Student: The target is a TrpR-like protein, YerC/YecD, from the Bacteroidota/Chlorobiota group, and its site is a patch of helices and adjoining loops. The binder is a nanobody.

Target sequence: MRKPAPRDIDNLYAAVLELGSIDDCRRFFRDLLTENEIAEFSERWKAARMLAGGSSYAEIARVTGLSSRTIARVGRWLKQGKGGYAMMLQKFARSPRSTP

Starting nanobody: EVQLVESGGGLVQPGGSLRLSCAASGFTFDKYFMYWVRQAPGKGLEWVATIGFDNKTKYYVDSVKGRFTISRDNAKKSLYLQMNSLRAEDTAVYYCARLSPNEDYDSGGWAYLAYRGQGTLVTVSS

Here is the predicted structure of the unmutated complex.
Amino acid sequence: MRKPAPRDIDNLYAAVLELGSIDDCRRFFRDLLTENEIAEFSERWKAARMLAGGSSYAEIARVTGLSSRTIARVGRWLKQGKGGYAMMLQKFARSPRSTP
Amino acid sequence: EVQLVESGGGLVQPGGSLRLSCAASGFTFDKYFMYWVRQAPGKGLEWVATIGFDNKTKYYVDSVKGRFTISRDNAKKSLYLQMNSLRAEDTAVYYCARLSPNEDYDSGGWAYLAYRGQGTLVTVSS
């Protein structure tokens, strides 16, 4: 697969920044990605959350169905990547059980 | 029982320094990412810093980069925040925190800092 121009990659990111709701995300990613790609990405994101929260590789494999190689790759990016997982984890980290 | 106990807060002048500590118990500390969050008067909870399983993986909110250093001592089950060059806007109650169990991740994709201590107050004032 040839490398896309950096401008085309940034145009994709700009489109993602325009998504304003879960419904917008469902529509855009369903057209852009296959069902298998959406499933894989959702399980990688779940694995990242589980790893940061102390889950074992065995538990993650059982819950997500991801291979140990994929879980290890998620762990390497969580630890040494560009900070994307850590950034998103902190954005979703809120005080628990503030329920009425 | 998971417990997190913050300490080291106090009153300090702008430009000053403080070192916050967090003592953890009741869980396998070295298997968790750990967080410092803060709450300024009248504001919501704000993420400050994240540390991975050891002292190599660290992330900071832009407003504290270069001034704050998160660290951990896994043998002592302790988390630290070294705060230098403090500013008035750093005034807040500081909490150490850990992510919730996977149940919240499964039920909507949202993560919560389920476990945090009572906090330690940092006041930066002339």

How do they meet?

Tutor: The structures and binding effects here may be plausible, but all are computed rather than measured. Numbering runs sequentially along each chain, without an antibody scheme. The binder's CDR1 loop makes backbone hydrogen bonds with target A52 and G54, CDR2 reaches target K79, G83 and A86, and CDR3 spans the regions around target R49 and F92.

Student: The first trial is K31I in CDR1, where the lysine's backbone bonds to that of target G54. What happens?

Tutor: Predicted affinity decreases, and the nanobody has no reliable placement. Isoleucine has the same backbone groups, but its branching may disfavor the loop shape they need. The starting design remains the parent, meaning the best so far, on which each trial is built and judged.

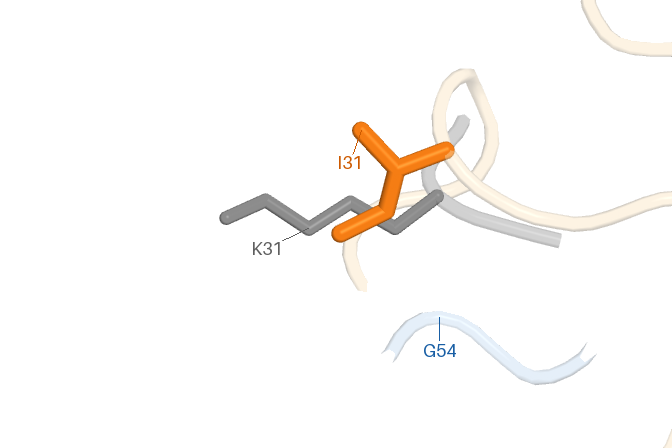
K31I beside target G54, with the old side chain gray, the new one orange and the target blue. These views use one predicted model apiece and draw its polar contacts as dashes; a bond that most other predictions lack is treated as absent in the text.

Student: In CDR3, Y105 rests against target R49 and bonds to it through the backbone. What does Y105F do?

Tutor: Predicted affinity stays about level, so the parent is kept. F105 lies against target M50 instead, and the hydroxyl seems dispensable in this setting.

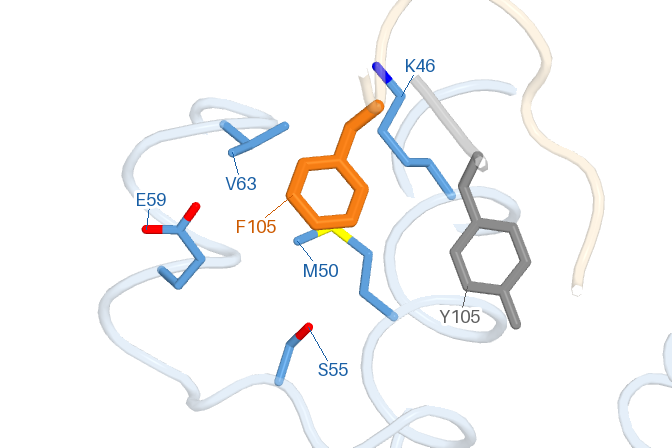
Y105F near target K46, M50 and S55, with the old binder overlaid on the new pose.

Student: Binder F33 touches target A52 and L78 and shares a backbone hydrogen bond with A52. How about F33H?

Tutor: The modelled interface deteriorates, leaving the pose uncertain. Histidine keeps a ring, but a smaller, more polar one, which probably suits these nonpolar neighbors poorly.

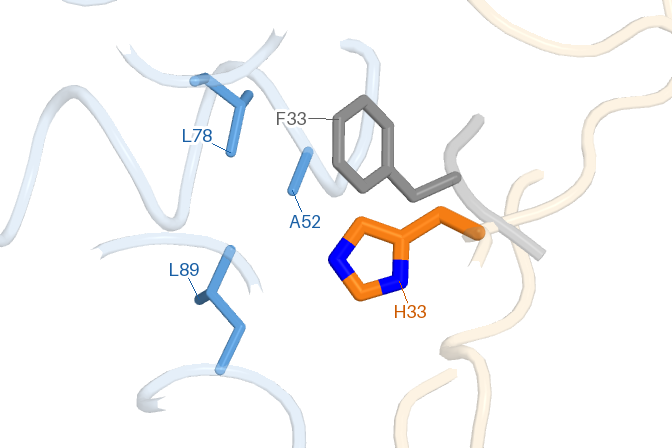
F33H beside target A52, L78 and L89.

Student: Next is F33N+D106N+G109R. F33 has those same contacts, D106 forms a salt bridge with target K46, and G109 grazes target R49 and F92.

Tutor: Predicted affinity decreases, and no dependable pose emerges. Losing the ring, removing the negative charge or adding a bulky arginine could each contribute, but this trial cannot separate them.

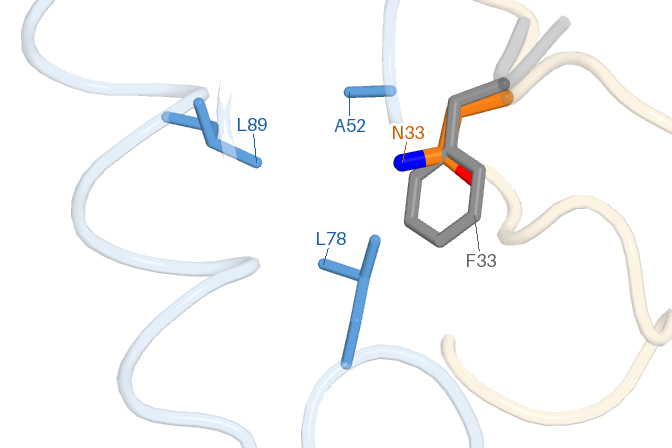
F33N beside target A52, L78 and L89.

Student: What about L99A? That CDR3 leucine sits against target A52 and G53.

Tutor: There is little change in predicted affinity, and the parent stays. A99 has no lasting target contact, and the pose shifts, costing the D106 salt bridge and the contacts of binder A111 and Y112 with target R94. The contacts don't explain why these losses are tolerated.

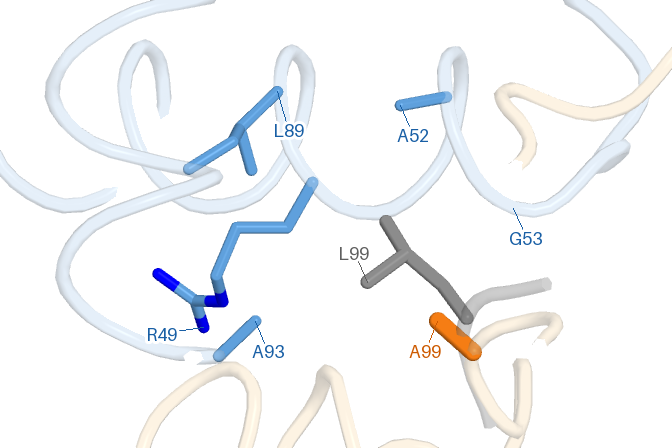
L99A among target R49, A52, G53, L89 and A93.

Student: And F33I, replacing the ring against target A52 and L78 with a branched chain?

Tutor: The modelled interface deteriorates, again without a trustworthy placement. Since histidine and isoleucine both fall short, the position probably needs size and shape as well as nonpolar character.

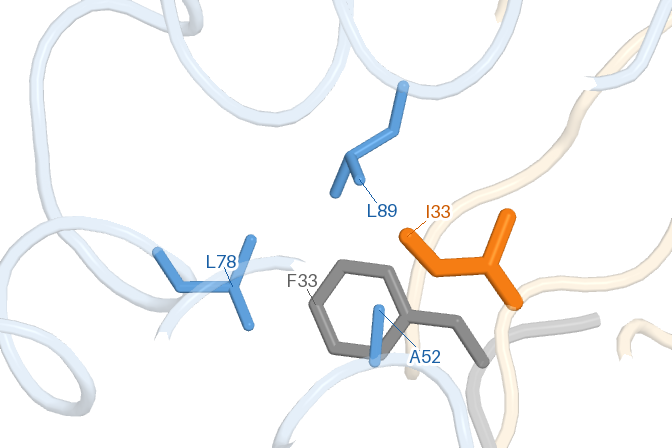
F33I beside target A52, L78 and L89.

Student: In CDR2, T57 hydrogen-bonds to the backbone of target K79. What comes of T57Q?

Tutor: Predicted affinity increases, and this becomes the parent. Q57 bonds to the backbones of target L78 and K79 and leans against K79, so its longer reach likely suits this helix end. The pose also shifts: binder Y112 gains target F92, while the bonds from binder Y105, D106 and A111 to target R49, K46 and R94, respectively, disappear.

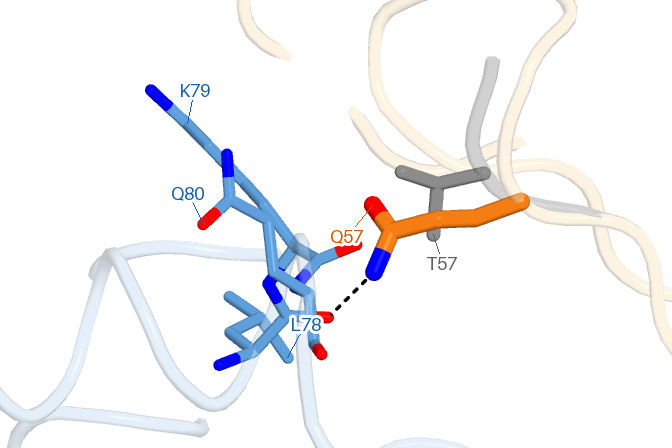
T57Q beside target L78, K79 and Q80.

Student: Y112 in CDR3 now contacts target F92 and A93. How does Y112F fare?

Tutor: The modelled interface is about as good as before, so the mutation is not carried forward. F112 keeps the contact with target A93, and the hydroxyl appears to add little here.

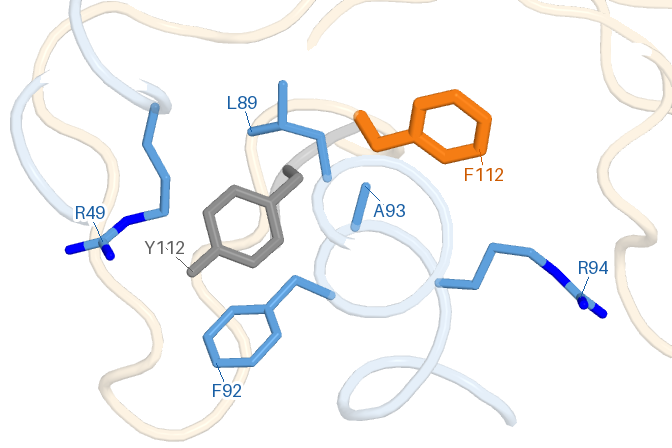
Y112F among target R49, L89, F92, A93 and R94.

Student: Binder D106 has no consistent partner in this parent. What does D106Y do?

Tutor: The modelled interface improves, and Y106 joins Q57 in the parent. The pose moves, with Y106 hydrogen-bonding to target R26 and binder Y105 gaining contact with target F92. The benefit could come from tyrosine's reach, the repositioned loop, or both.

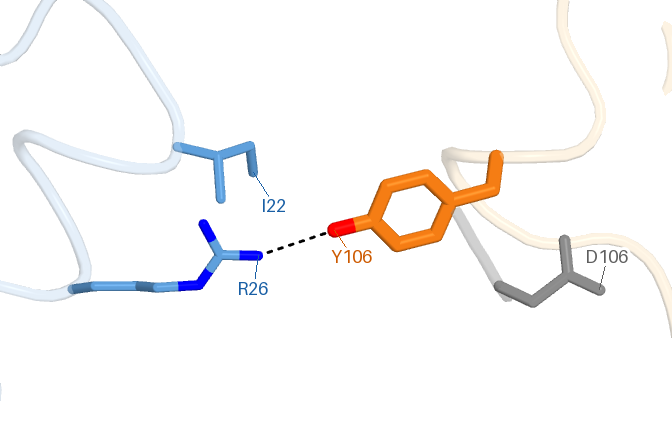
D106Y near target I22 and R26, with the old binder overlaid on the new pose.

Student: Further along CDR3, W110 lies against target A93 and R94. What about W110N?

Tutor: Predicted affinity is essentially unchanged, and the parent keeps tryptophan. Asparagine only brushes those two residues, which suggests that the large ring's packing is not essential.

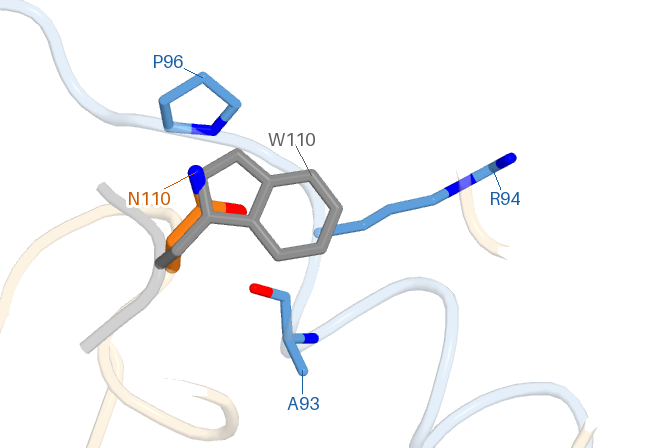
W110N beside target A93, R94 and P96.

Student: Now Y105E+Y106F+G109W. Y105 touches target I22 and F92, Y106 bonds to target R26, and G109 skims target A93 and P96.

Tutor: Predicted affinity decreases sharply. In a shifted pose, neither E105 nor F106 holds a contact and W109 hardly reaches target F92, although binder R116 picks up target S98. Putting a charge where a ring met nonpolar residues is a plausible cost, but no single mutation can be blamed.

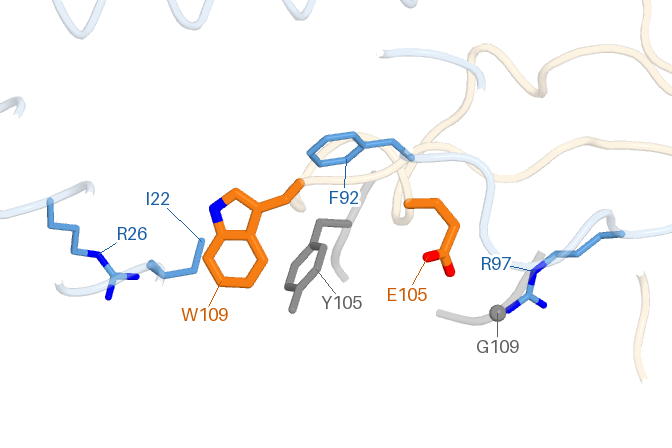
Y105E and G109W with target I22, R26, F92 and R97, the old binder overlaid on the new pose.

Student: T50 in CDR2 makes only glancing contact with target Q90. What happens with T50N?

Tutor: The modelled interface deteriorates. N50 gains a hydrogen bond to the backbone of target A86, and binder W47 gains target A93, so the contacts alone don't account for it. Burying an amide may cost more than the bond returns.

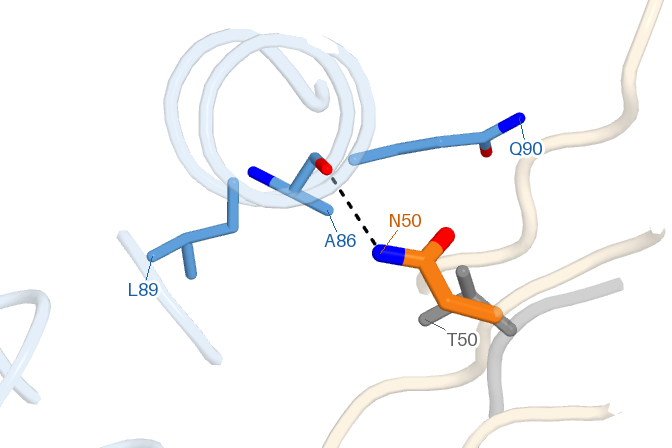
T50N beside target A86, L89 and Q90.

Student: And Y32H in CDR1, where tyrosine covers target G53 and G54?

Tutor: Predicted affinity holds roughly steady, so the parent is unchanged. H32 keeps both contacts and adds a bond to the backbone of target G53, while binder F33 loses target L89. The gain and loss may cancel.

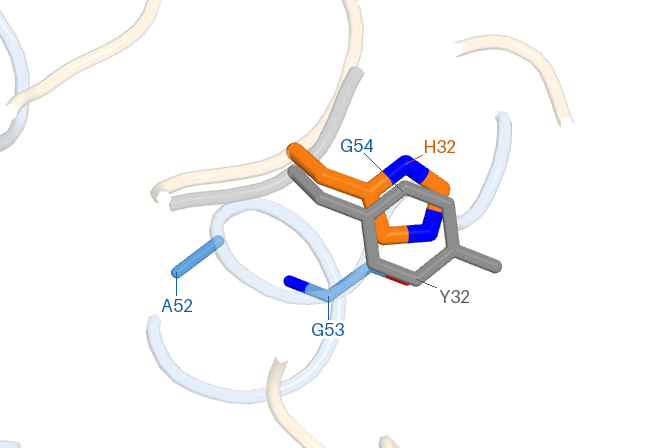
Y32H beside target A52, G53 and G54.

Student: What does G109I do? The binder's glycine is just within reach of target A93 and P96.

Tutor: It decreases predicted affinity, even though I109 settles against target F92. Glycine may allow a CDR3 bend that larger residues resist. That would fit the arginine and tryptophan variants too, though both carry other mutations.

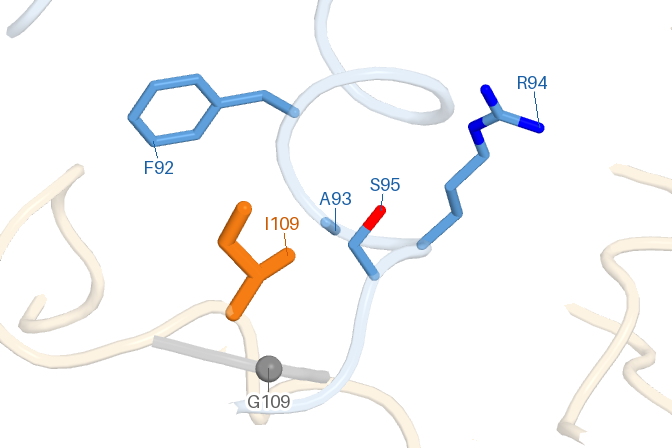
G109I near target F92, A93, R94 and S95, with the old binder overlaid on the new pose.

Student: Next is Y32H+L99I+Y112F. Y32 touches target G53 and G54, L99 touches target A52 and G53, and Y112 touches target F92 and A93.

Tutor: The modelled interface improves, and all three enter the parent. H32 adds its bond to the backbone of target G53, I99 keeps leucine's contacts, and F112 now reaches target R49 and L89 as well as F92 and A93. Y32H and Y112F are each neutral alone, the latter on an earlier parent, and L99I has no separate trial. They may fit better together, but the credit cannot be divided.

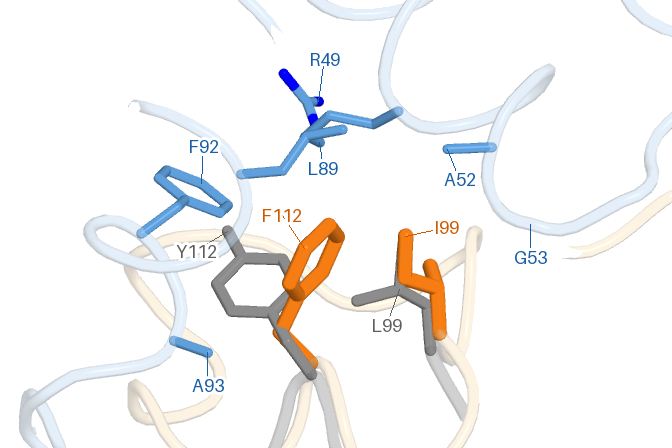
Y112F and L99I among target R49, A52, G53, L89, F92 and A93.

Student: S107 in CDR3 lightly brushes target R97. How about S107M?

Tutor: Predicted affinity decreases. Methionine finds no stable partner, and the pose shifts. Binder framework residues L45 and W47 gain contacts along target A93 to S95, but binder F33 loses target A86 and L89, and binder Y105 loses target I22. The lost aromatic packing probably outweighs the gains.

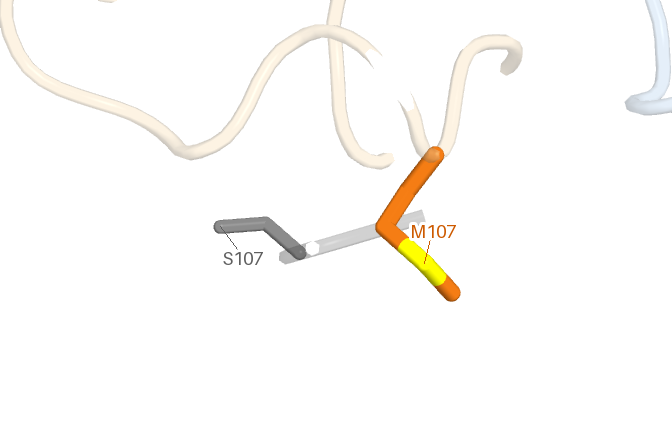
S107M with the old binder overlaid on the new pose and no target residue near enough to draw.

Student: What about Y105R+F112V+L113F? Y105 meets target I22 and F92, F112 meets target R49, L89, F92 and A93, and L113 meets target A93.

Tutor: The modelled interface deteriorates greatly. R105 retains only target F92, and V112 only target A93. F113 scarcely reaches that alanine, and binder W110 loses it. Thinner packing across CDR3 is the likely cause, though each mutation's share is unknown.

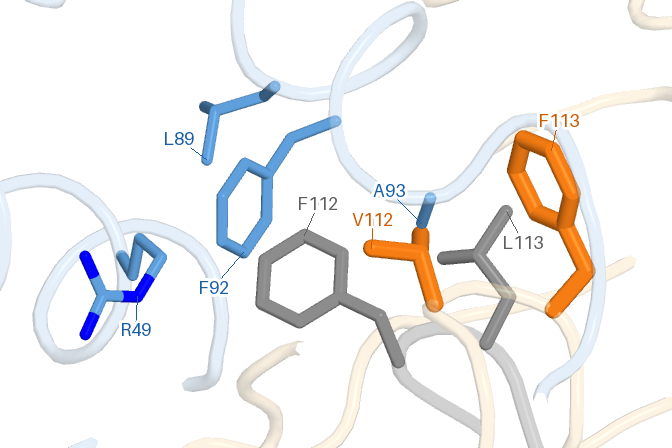
F112V and L113F among target R49, L89, F92 and A93.

Student: Binder I99 sits against target A52 and G53. What does I99A do?

Tutor: Predicted affinity decreases. A99 keeps only target A52, and binder F112 loses target R49, L89 and F92, although binder P101 picks up target G53 and binder E103 reaches target R49 and F92. Alanine is tolerated here in the starting design, so the need for bulk seems to depend on context: I99 may brace F112 in this parent.

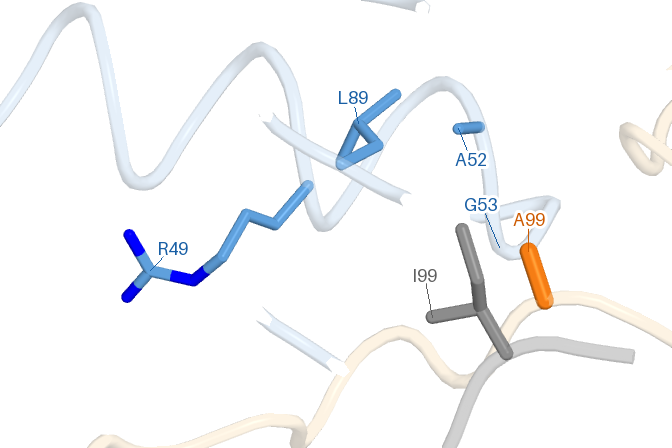
I99A among target R49, A52, G53 and L89.

Student: Which design ranks highest overall?

Tutor: The one carrying Y32H+T57Q+L99I+D106Y+Y112F, whose predicted affinity is far above the start's and whose interface is modelled with confidence.

Its sequence: EVQLVESGGGLVQPGGSLRLSCAASGFTFDKHFMYWVRQAPGKGLEWVATIGFDNKQKYYVDSVKGRFTISRDNAKKSLYLQMNSLRAEDTAVYYCARISPNEDYYSGGWAFLAYRGQGTLVTVSS

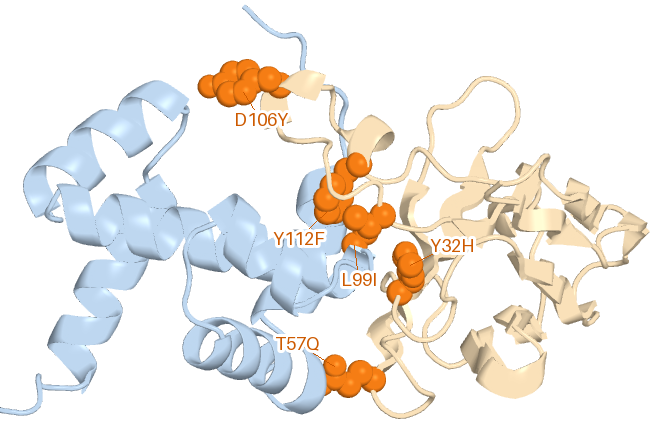
The whole final complex, with the target pale blue, the binder pale orange and side chains that differ from the start as orange spheres.

Student: So what does this target want from a binder?

Tutor: The predictions favor a CDR1 that hydrogen-bonds to the backbone of target A52 to G54, through binder K31, H32 and F33. Position 33 does best with phenylalanine's large nonpolar ring, which covers target A52, L78, A86 and L89. In CDR2, they favor a long polar side chain, Q57, reaching the backbone of target L78 and K79.

In CDR3, they favor the rings of Y105 against target I22 and F92 and of F112 against target R49, L89, F92 and A93, with nonpolar bulk at 99 alongside. Tyrosine is preferred to aspartate at 106, although its bond to target R26 is not among the final contacts. The ring at 110 appears more negotiable.

They disfavor replacing binder F33, putting isoleucine at 31 or asparagine at 50, enlarging S107 or G109, and combinations that strip CDR3 of its aromatic packing. An added contact does not by itself raise predicted affinity, so each mutation is best judged by what happens across the whole interface.